# Recognition of an arginine-bearing strand in YciA

An arginine on a β-strand of the acyl-CoA thioester hydrolase YciA offers a partner both a positive charge and a stretch of backbone for hydrogen bonding. Here a 72-residue minibinder meets that site with a strand, a loop and a helix. All structures and binding outcomes below are computed predictions, and none is an experimental measurement.

Target sequence: MTTNNAPQGELVLRTLAMPADTNANGDIFGGWLMSQMDMGGAILAKEIAHGRVVTVRVDGMTFLRPVAVGDVVCCYARCVKRGNTSISINIEVWVKKVSSEPIGQRYKATEALFIYVAVDNEGKPRPLPQA

Starting binder: GFFLRVTMNAESELSDEVLRQAFRVRERYREVGSANSPEVRRDLAELRRLVRQLAEEMGDKLRIKLTVRDDQ

Predicted structure:
Amino acid sequence: MTTNNAPQGELVLRTLAMPADTNANGDIFGGWLMSQMDMGGAILAKEIAHGRVVTVRVDGMTFLRPVAVGDVVCCYARCVKRGNTSISINIEVWVKKVSSEPIGQRYKATEALFIYVAVDNEGKPRPLPQA
Amino acid sequence: GFFLRVTMNAESELSDEVLRQAFRVRERYREVGSANSPEVRRDLAELRRLVRQLAEEMGDKLRIKLTVRDDQ
């Protein structure tokens, strides 16, 4: 089985990791990476909800490998559950090397489950539209 | 300081070129210490040119956000 060699889900977001995103040791800050995953998941969640969503929960965050400055963070999202108002999105982050060797190398760096809730213009939960 | 962020939905050789150029702009800024330097301005212009080229190739399907800020 080699499914770990390919991302699961659709590409929702690609972002270049910059020096501003690093901690004091020069490692990409985990909070920044989580923010990329949240933004990426929200793109898919908004499509499903046909509108505004809010993040209510993050489960099972796993940091498998570090992300370096100059790497491209690629977020792949798939919907794993739809509730009445909630949308569960699994996010895989894959790194692609575009500025450092080996150019073109890809690997899975992080994975987590993000739960979003569809909300109305007043921020109140609302039912999802029919699929 | 100098802030540069590029976020996109594209996955192609040209999109990788855009991202590499964005990194080059940031590295140039680190080398010369000023966002107003001819070197950084030239590299930013090239970045914008590449973004326009990507937009021409993808049309309305492209989602890209380029943020450039130069504050103290």
């Amino acid at each position: 089985m080699t499914t770990n060699n390919a991302p699961q889900g659709e590409l929702v977001l690609r972002t270049l990791a910059m020096p501003a995103d690093t901690n004091a040791n020069g490692d990409i800050f985990g909070g920044w990476l989580m923010s990329q995953m949240d933004m990426g998941g929200a793109i898919l969640a908004k499509e499903i909800a046909h509108g505004r969503v809010v993040t209510v929960r993050v489960d099972g965050m796993t940091f498998l490998r570090p992300v370096a400055v100059g790497d491209v963070v690629c977020c792949y999202a798939r919907c794993v559950k739809r509730g009445n108002t909630s949308i569960s999105i699994n996010i895989e982050v894959w790194v692609k090397k575009v500025s450092s060797e080996p150019i073109g190398q890809r690997y899975k760096a992080t994975e987590a489950l993000f739960i979003y809730v569809a909300v109305d213009n007043e921020g109140k939960p609302r039912p999802l539209p029919q699929a | 300081g100098f802030f540069l962020r590029v976020t996109m939905n594209a996955e192609s050789e040209l999109s990788d070129e855009v991202l590499r150029q964005a990194f080059r702009v940031r590295e140039r800024y680190r080398e010369v210490g000023s966002a107003n330097s001819p070197e950084v301005r030239r590299d930013l212009a090239e970045l914008r040119r590449l973004v326009r080229q990507l937009a021409e190739e993808m049309g309305d399907k492209l989602r890209i956000k380029l943020t450039v800020r130069d504050d103290q």

The arginine is target Arg14. Binder Met8 and Ala10 make backbone hydrogen bonds with it, Ser15 adds a hydrogen bond, and Asp16 forms salt bridges with it and target Lys96. Farther along the binder's first helix, Leu19, Arg20, Phe23 and Arg26 lie against a largely nonpolar surface. Each step alters the working design, the best sequence so far.

## The strand, loop and helix around Arg14

Step 1 changes Thr7 to Val in the binder's first strand and Ser15 to Ala in its helix, and is predicted to weaken binding greatly. The model cannot place the variant reliably. Both substitutions remove a hydroxyl, so the hydrogen bonds from Thr7 to target Thr15 and from Ser15 to target Arg14 are plausible losses.

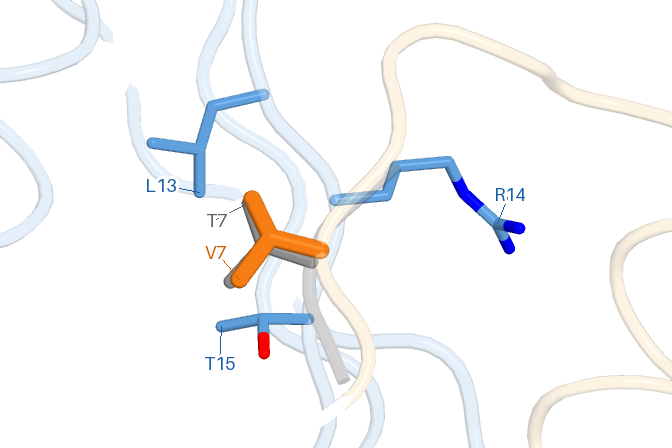
Binder Thr7 to Val, with the old side chain gray, the new one orange, and target Leu13, Arg14 and Thr15 blue. Only one of the repeated predictions is pictured each time, with dashes for its possible hydrogen bonds; the text counts only contacts that most of the models share.

Step 2 changes Leu19 to Lys and Phe23 to His in the helix. Predicted affinity is far lower, with no dependable bound arrangement. Leu19 normally rests on target Val72, and Phe23 on target Leu16, Val69, Gly70 and Ser99. More polar side chains probably shed water at a cost this surface cannot repay.

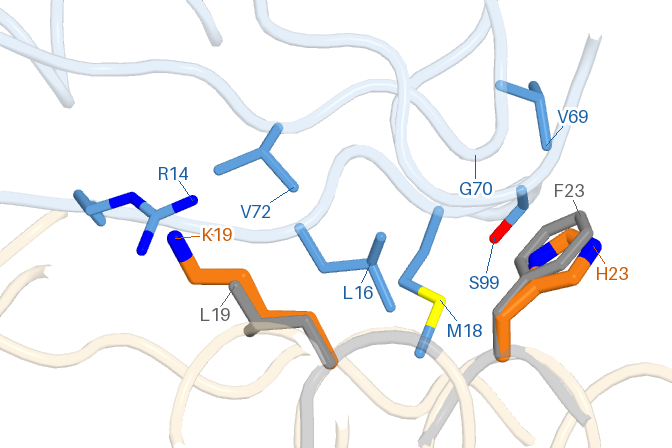
Leu19 to Lys and Phe23 to His, overlaid on the earlier pose near target Leu16, Val69 and Val72.

Step 3, Ala10 to Val and Glu11 to Asp in the loop, is predicted to strengthen binding. Val10 keeps the backbone hydrogen bond to target Arg14. Where Glu11 touches target Leu11 and hydrogen-bonds to Tyr76, Asp11 lies against target Arg14 and forms salt bridges with Arg14, Lys96 and Arg106. This charge pairing may outweigh binder Thr7's loss of its Leu13 contact and Thr15 hydrogen bond, though Val10 could also contribute. Both substitutions enter the working design.

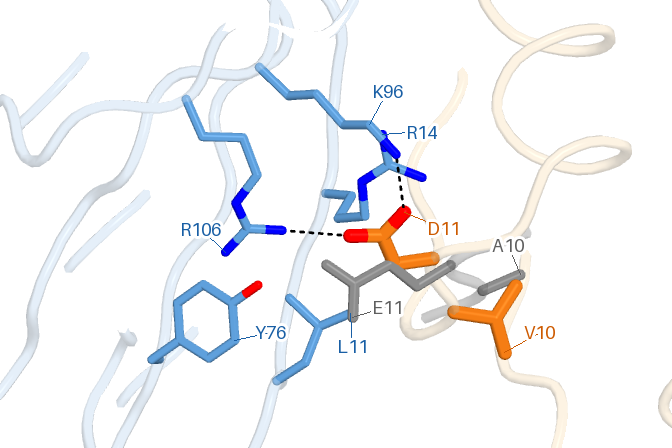
Ala10 to Val and Glu11 to Asp beside target Leu11, Arg14, Tyr76, Lys96 and Arg106.

Step 4 pairs Ser15 to Leu with Arg63 to Gln in a later loop, and the variant is much less likely to bind, by the model. No convincing complex emerges. Arg63 only grazes target Val12, Ile43 and Glu47, so suspicion falls more on leucine, whose side chain cannot hydrogen-bond to target Arg14 as serine can.

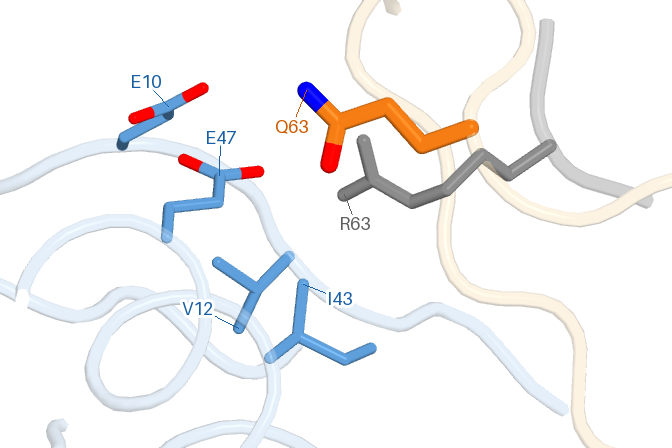
Arg63 to Gln, overlaid on the earlier pose near target Glu10, Val12, Ile43 and Glu47.

In step 5, Asp11 to Tyr and Leu19 to Gln sharply lower predicted affinity. The binder's placement becomes uncertain. Tyrosine removes the charge facing target Arg14, Lys96 and Arg106, while glutamine puts a polar amide where leucine meets target Val72. Either could account for the loss.

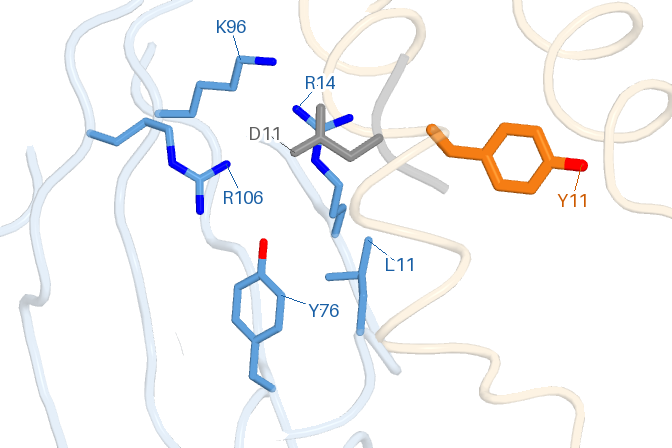
Asp11 to Tyr, overlaid on the earlier pose near target Arg14, Lys96 and Arg106.

Step 6 changes Thr7 to Gln and Val10 to Trp, and predicted affinity is lower. Gln7 touches target Leu13 in place of Thr15, and Trp10 keeps the backbone hydrogen bond to target Arg14 without finding new packing for its ring. These contacts do not clearly explain the decline.

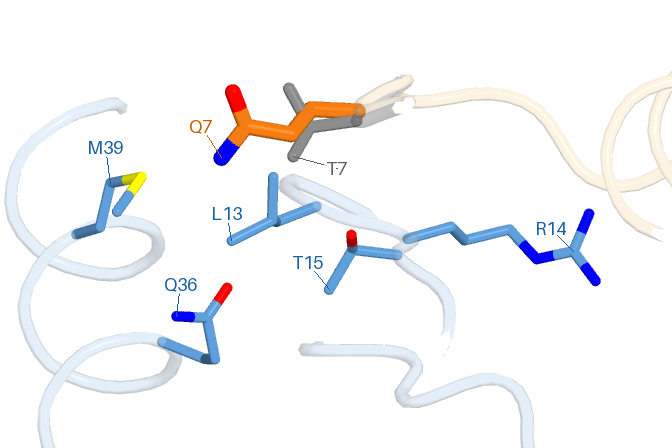
Thr7 to Gln with target Leu13, Arg14, Thr15, Gln36 and Met39.

Step 7, Leu19 to Lys with Arg63 to Val, is predicted to weaken binding severely. There is no trustworthy pose to inspect. Since Arg63 is peripheral and Lys19 also features in step 2, a charge against nonpolar target Val72 is the likelier cause, although neither step isolates it.

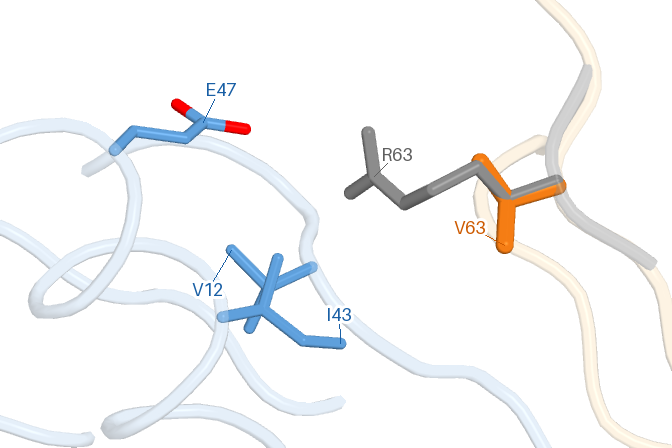
Arg63 to Val, overlaid on the earlier pose near target Val12, Ile43 and Glu47.

Step 8 changes Thr7 to Trp and Leu19 to Trp, leaving predicted affinity far lower. The model settles on no reliable arrangement. The old side chains sit against target Thr15 and Val72, respectively, and an indole may be too bulky for one or both spaces.

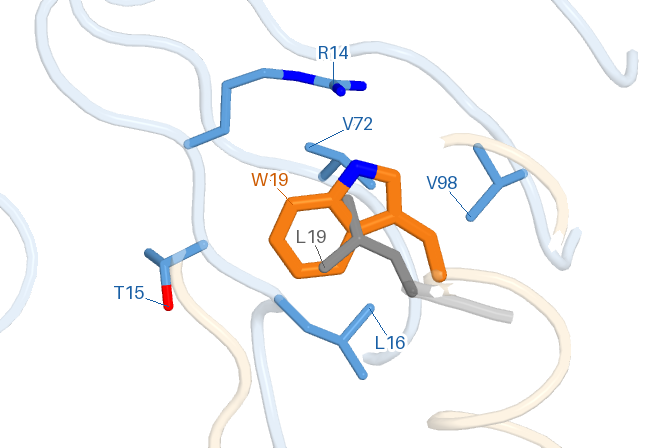
Leu19 to Trp with target Arg14, Thr15, Leu16, Val72 and Val98.

With Met8 to Phe in the strand and Val10 to Phe in the loop, step 9 makes binding much less likely, by the model. The variant has no well-defined position. Both original residues make backbone hydrogen bonds with target Arg14. Such bonds depend on local geometry, which the added rings might disturb.

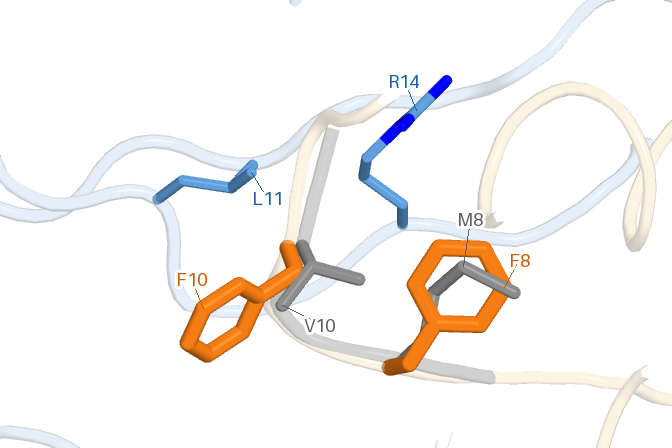
Met8 to Phe and Val10 to Phe beside target Leu11 and Arg14.

Step 10, Met8 to Tyr and Asp11 to Glu, is predicted to weaken binding greatly, and yields no credible complex. Glutamate keeps the charge facing target Arg14, Lys96 and Arg106, and the starting design accommodates it. Together with step 9, this suggests that an aromatic ring at position 8 upsets backbone pairing with Arg14.

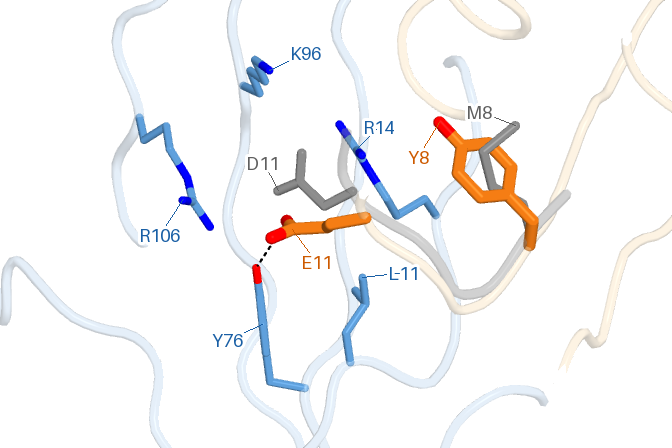
Met8 to Tyr and Asp11 to Glu near target Leu11, Arg14, Lys96 and Arg106.

## The helix face and the neighboring strand

Step 11 combines Asp11 to Glu with Phe23 to Trp, and predicted affinity is higher. Glu11 still lies against target Arg14 and pairs with Lys96 and Arg106, but lacks the Arg14 salt bridge. Trp23 keeps target Val69 and Gly70, leaves Leu16, and reaches Met18 and Ser99. The broader ring plausibly covers this patch better, though its effect is not isolated. Both substitutions are carried forward.

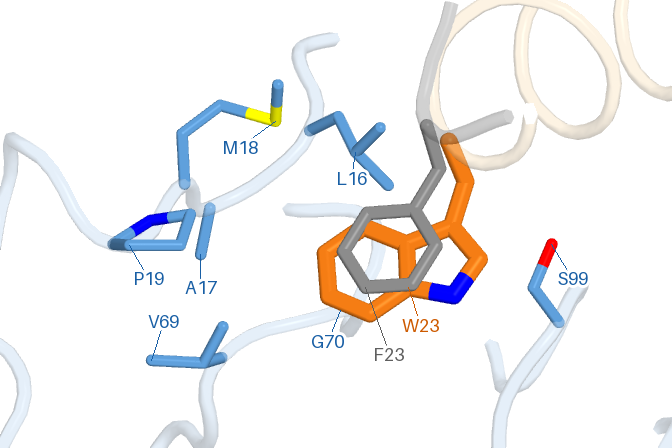
Phe23 to Trp with target Leu16, Met18, Val69, Gly70 and Ser99.

Step 12 changes Arg5 to Leu in the strand and Trp23 to Phe, for a large fall in predicted affinity. Arg5 forms a salt bridge with target Asp21 and a hydrogen bond to the Leu16 backbone, whereas Leu5 merely brushes target Thr15. Phe23 trades target Met18 for Leu16, and binder Arg63 loses contact with target Ile43. Earlier working designs tolerate Phe23, so losing Arg5 probably matters considerably.

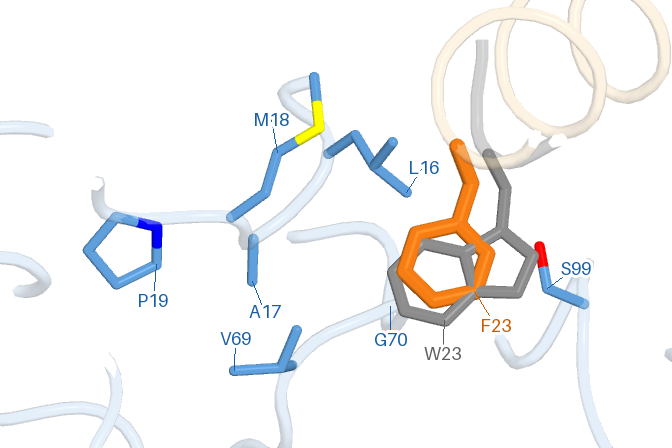
Trp23 to Phe with target Leu16, Met18, Val69, Gly70 and Ser99.

Step 13, Leu19 to Phe and Arg26 to Tyr in the helix, is predicted to strengthen binding. Phe19 retains target Val72 and extends over Arg14, Thr15 and Leu16, while Tyr26 keeps arginine's contacts with target Met18 and Pro19. Binder Val6 exchanges a backbone hydrogen bond to target Thr15 for backbone pairing with Leu16, and binder Asp16 gains packing against target Lys96. Binder Arg5 loses its bond to Leu16, and Arg63 its contact with Ile43. Wider packing and more regular strand pairing may explain the gain, and both substitutions join the working design.

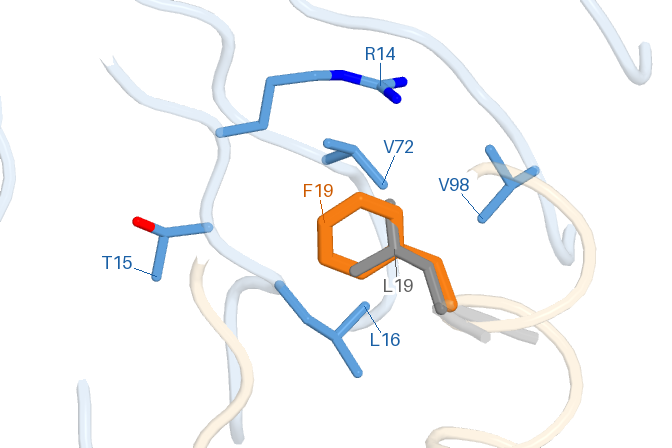
Leu19 to Phe with target Arg14, Thr15, Leu16, Val72 and Val98.

After Thr7 to Phe and Phe19 to Ile in step 14, the variant is far less likely to bind, by the model. Phe7 touches target Leu13 as well as Thr15, and binder Trp23 gains target Leu16. Ile19, however, reaches only target Val72 and Val98, and binder Asp16 no longer packs against target Lys96. The new contacts may not compensate for withdrawing the ring from the target strand.

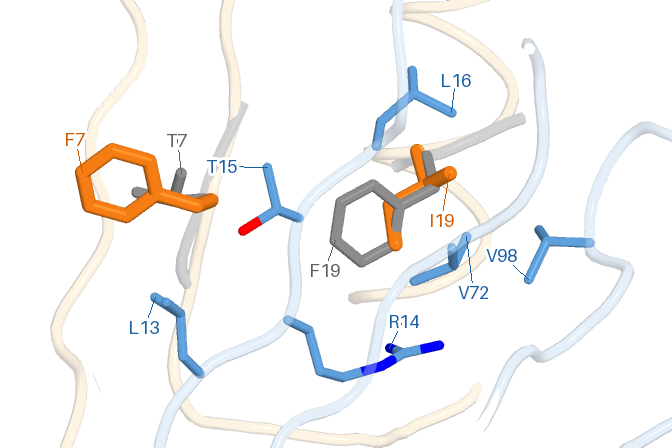
Thr7 to Phe and Phe19 to Ile near target Leu13, Thr15, Leu16, Val72 and Val98.

Step 15 changes Asn9 to Ser in the loop and Arg20 to Met in the helix, and is predicted to weaken binding. Position 9 only skims target Leu11 and Val12 in either form, and Met20 rests on target Val98 as arginine does. Binder Asp16 loses its own Val98 contact, but the cause is otherwise unclear.

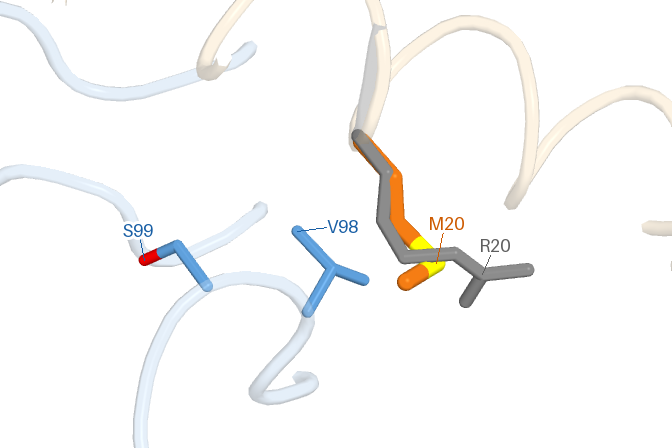
Arg20 to Met beside target Val98 and Ser99.

In step 16, Arg5 to Pro and Trp23 to Tyr give much lower predicted affinity. Pro5 loses the salt bridge to target Asp21 and makes no lasting contact. Tyr23 keeps target Val69 and Gly70 but releases Met18 and Ser99. Binder Leu4 also leaves Met18, while binder Arg20 gains a hydrogen bond to the backbone of target Val98. Lost charge pairing, a strand distorted by proline and a smaller ring could all contribute.

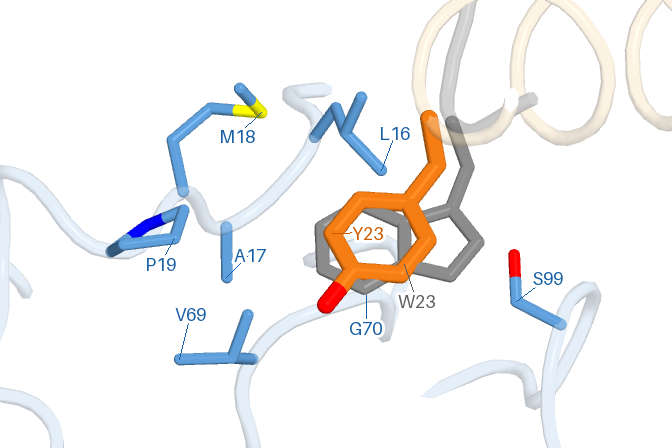
Trp23 to Tyr with target Met18, Val69, Gly70 and Ser99.

## The interface as a whole

The best design is the one from step 13, with predicted affinity far above that of the start. It carries Ala10 to Val, Leu19 to Phe, Phe23 to Trp and Arg26 to Tyr, with position 11 back at glutamate.

Final binder: GFFLRVTMNVESELSDEVFRQAWRVYERYREVGSANSPEVRRDLAELRRLVRQLAEEMGDKLRIKLTVRDDQ

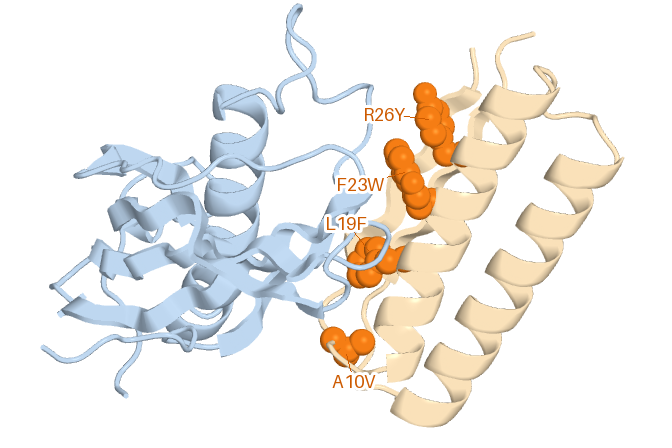
The final complex, with the target pale blue, the binder pale orange, and side chains that differ from the start as orange spheres.

Because the substitutions come in pairs, preferences at single positions remain inferences. The predictions favor a binder strand whose backbone pairs with target Leu16 and Arg14 through positions 6 and 8, with Arg5 facing target Asp21 and threonine at position 7. Around target Arg14 and Lys96, they favor Ser15, Asp16 and an acid at position 11, preceded by a compact residue such as valine. In the final model, Glu11 pairs with Lys96 and hydrogen-bonds to target Tyr76.

On the helix, they favor aromatic rings matched to their sites: Phe19 over target Leu16 and Val72, Trp23 across target Met18, Val69, Gly70 and Ser99, and Tyr26 against target Met18 and Pro19. They disfavor designs that give up Arg5 or Ser15, put aromatic rings at positions 7, 8, 10 or 11, or fill position 19 with a polar side chain, a β-branched isoleucine or a ring as large as tryptophan's.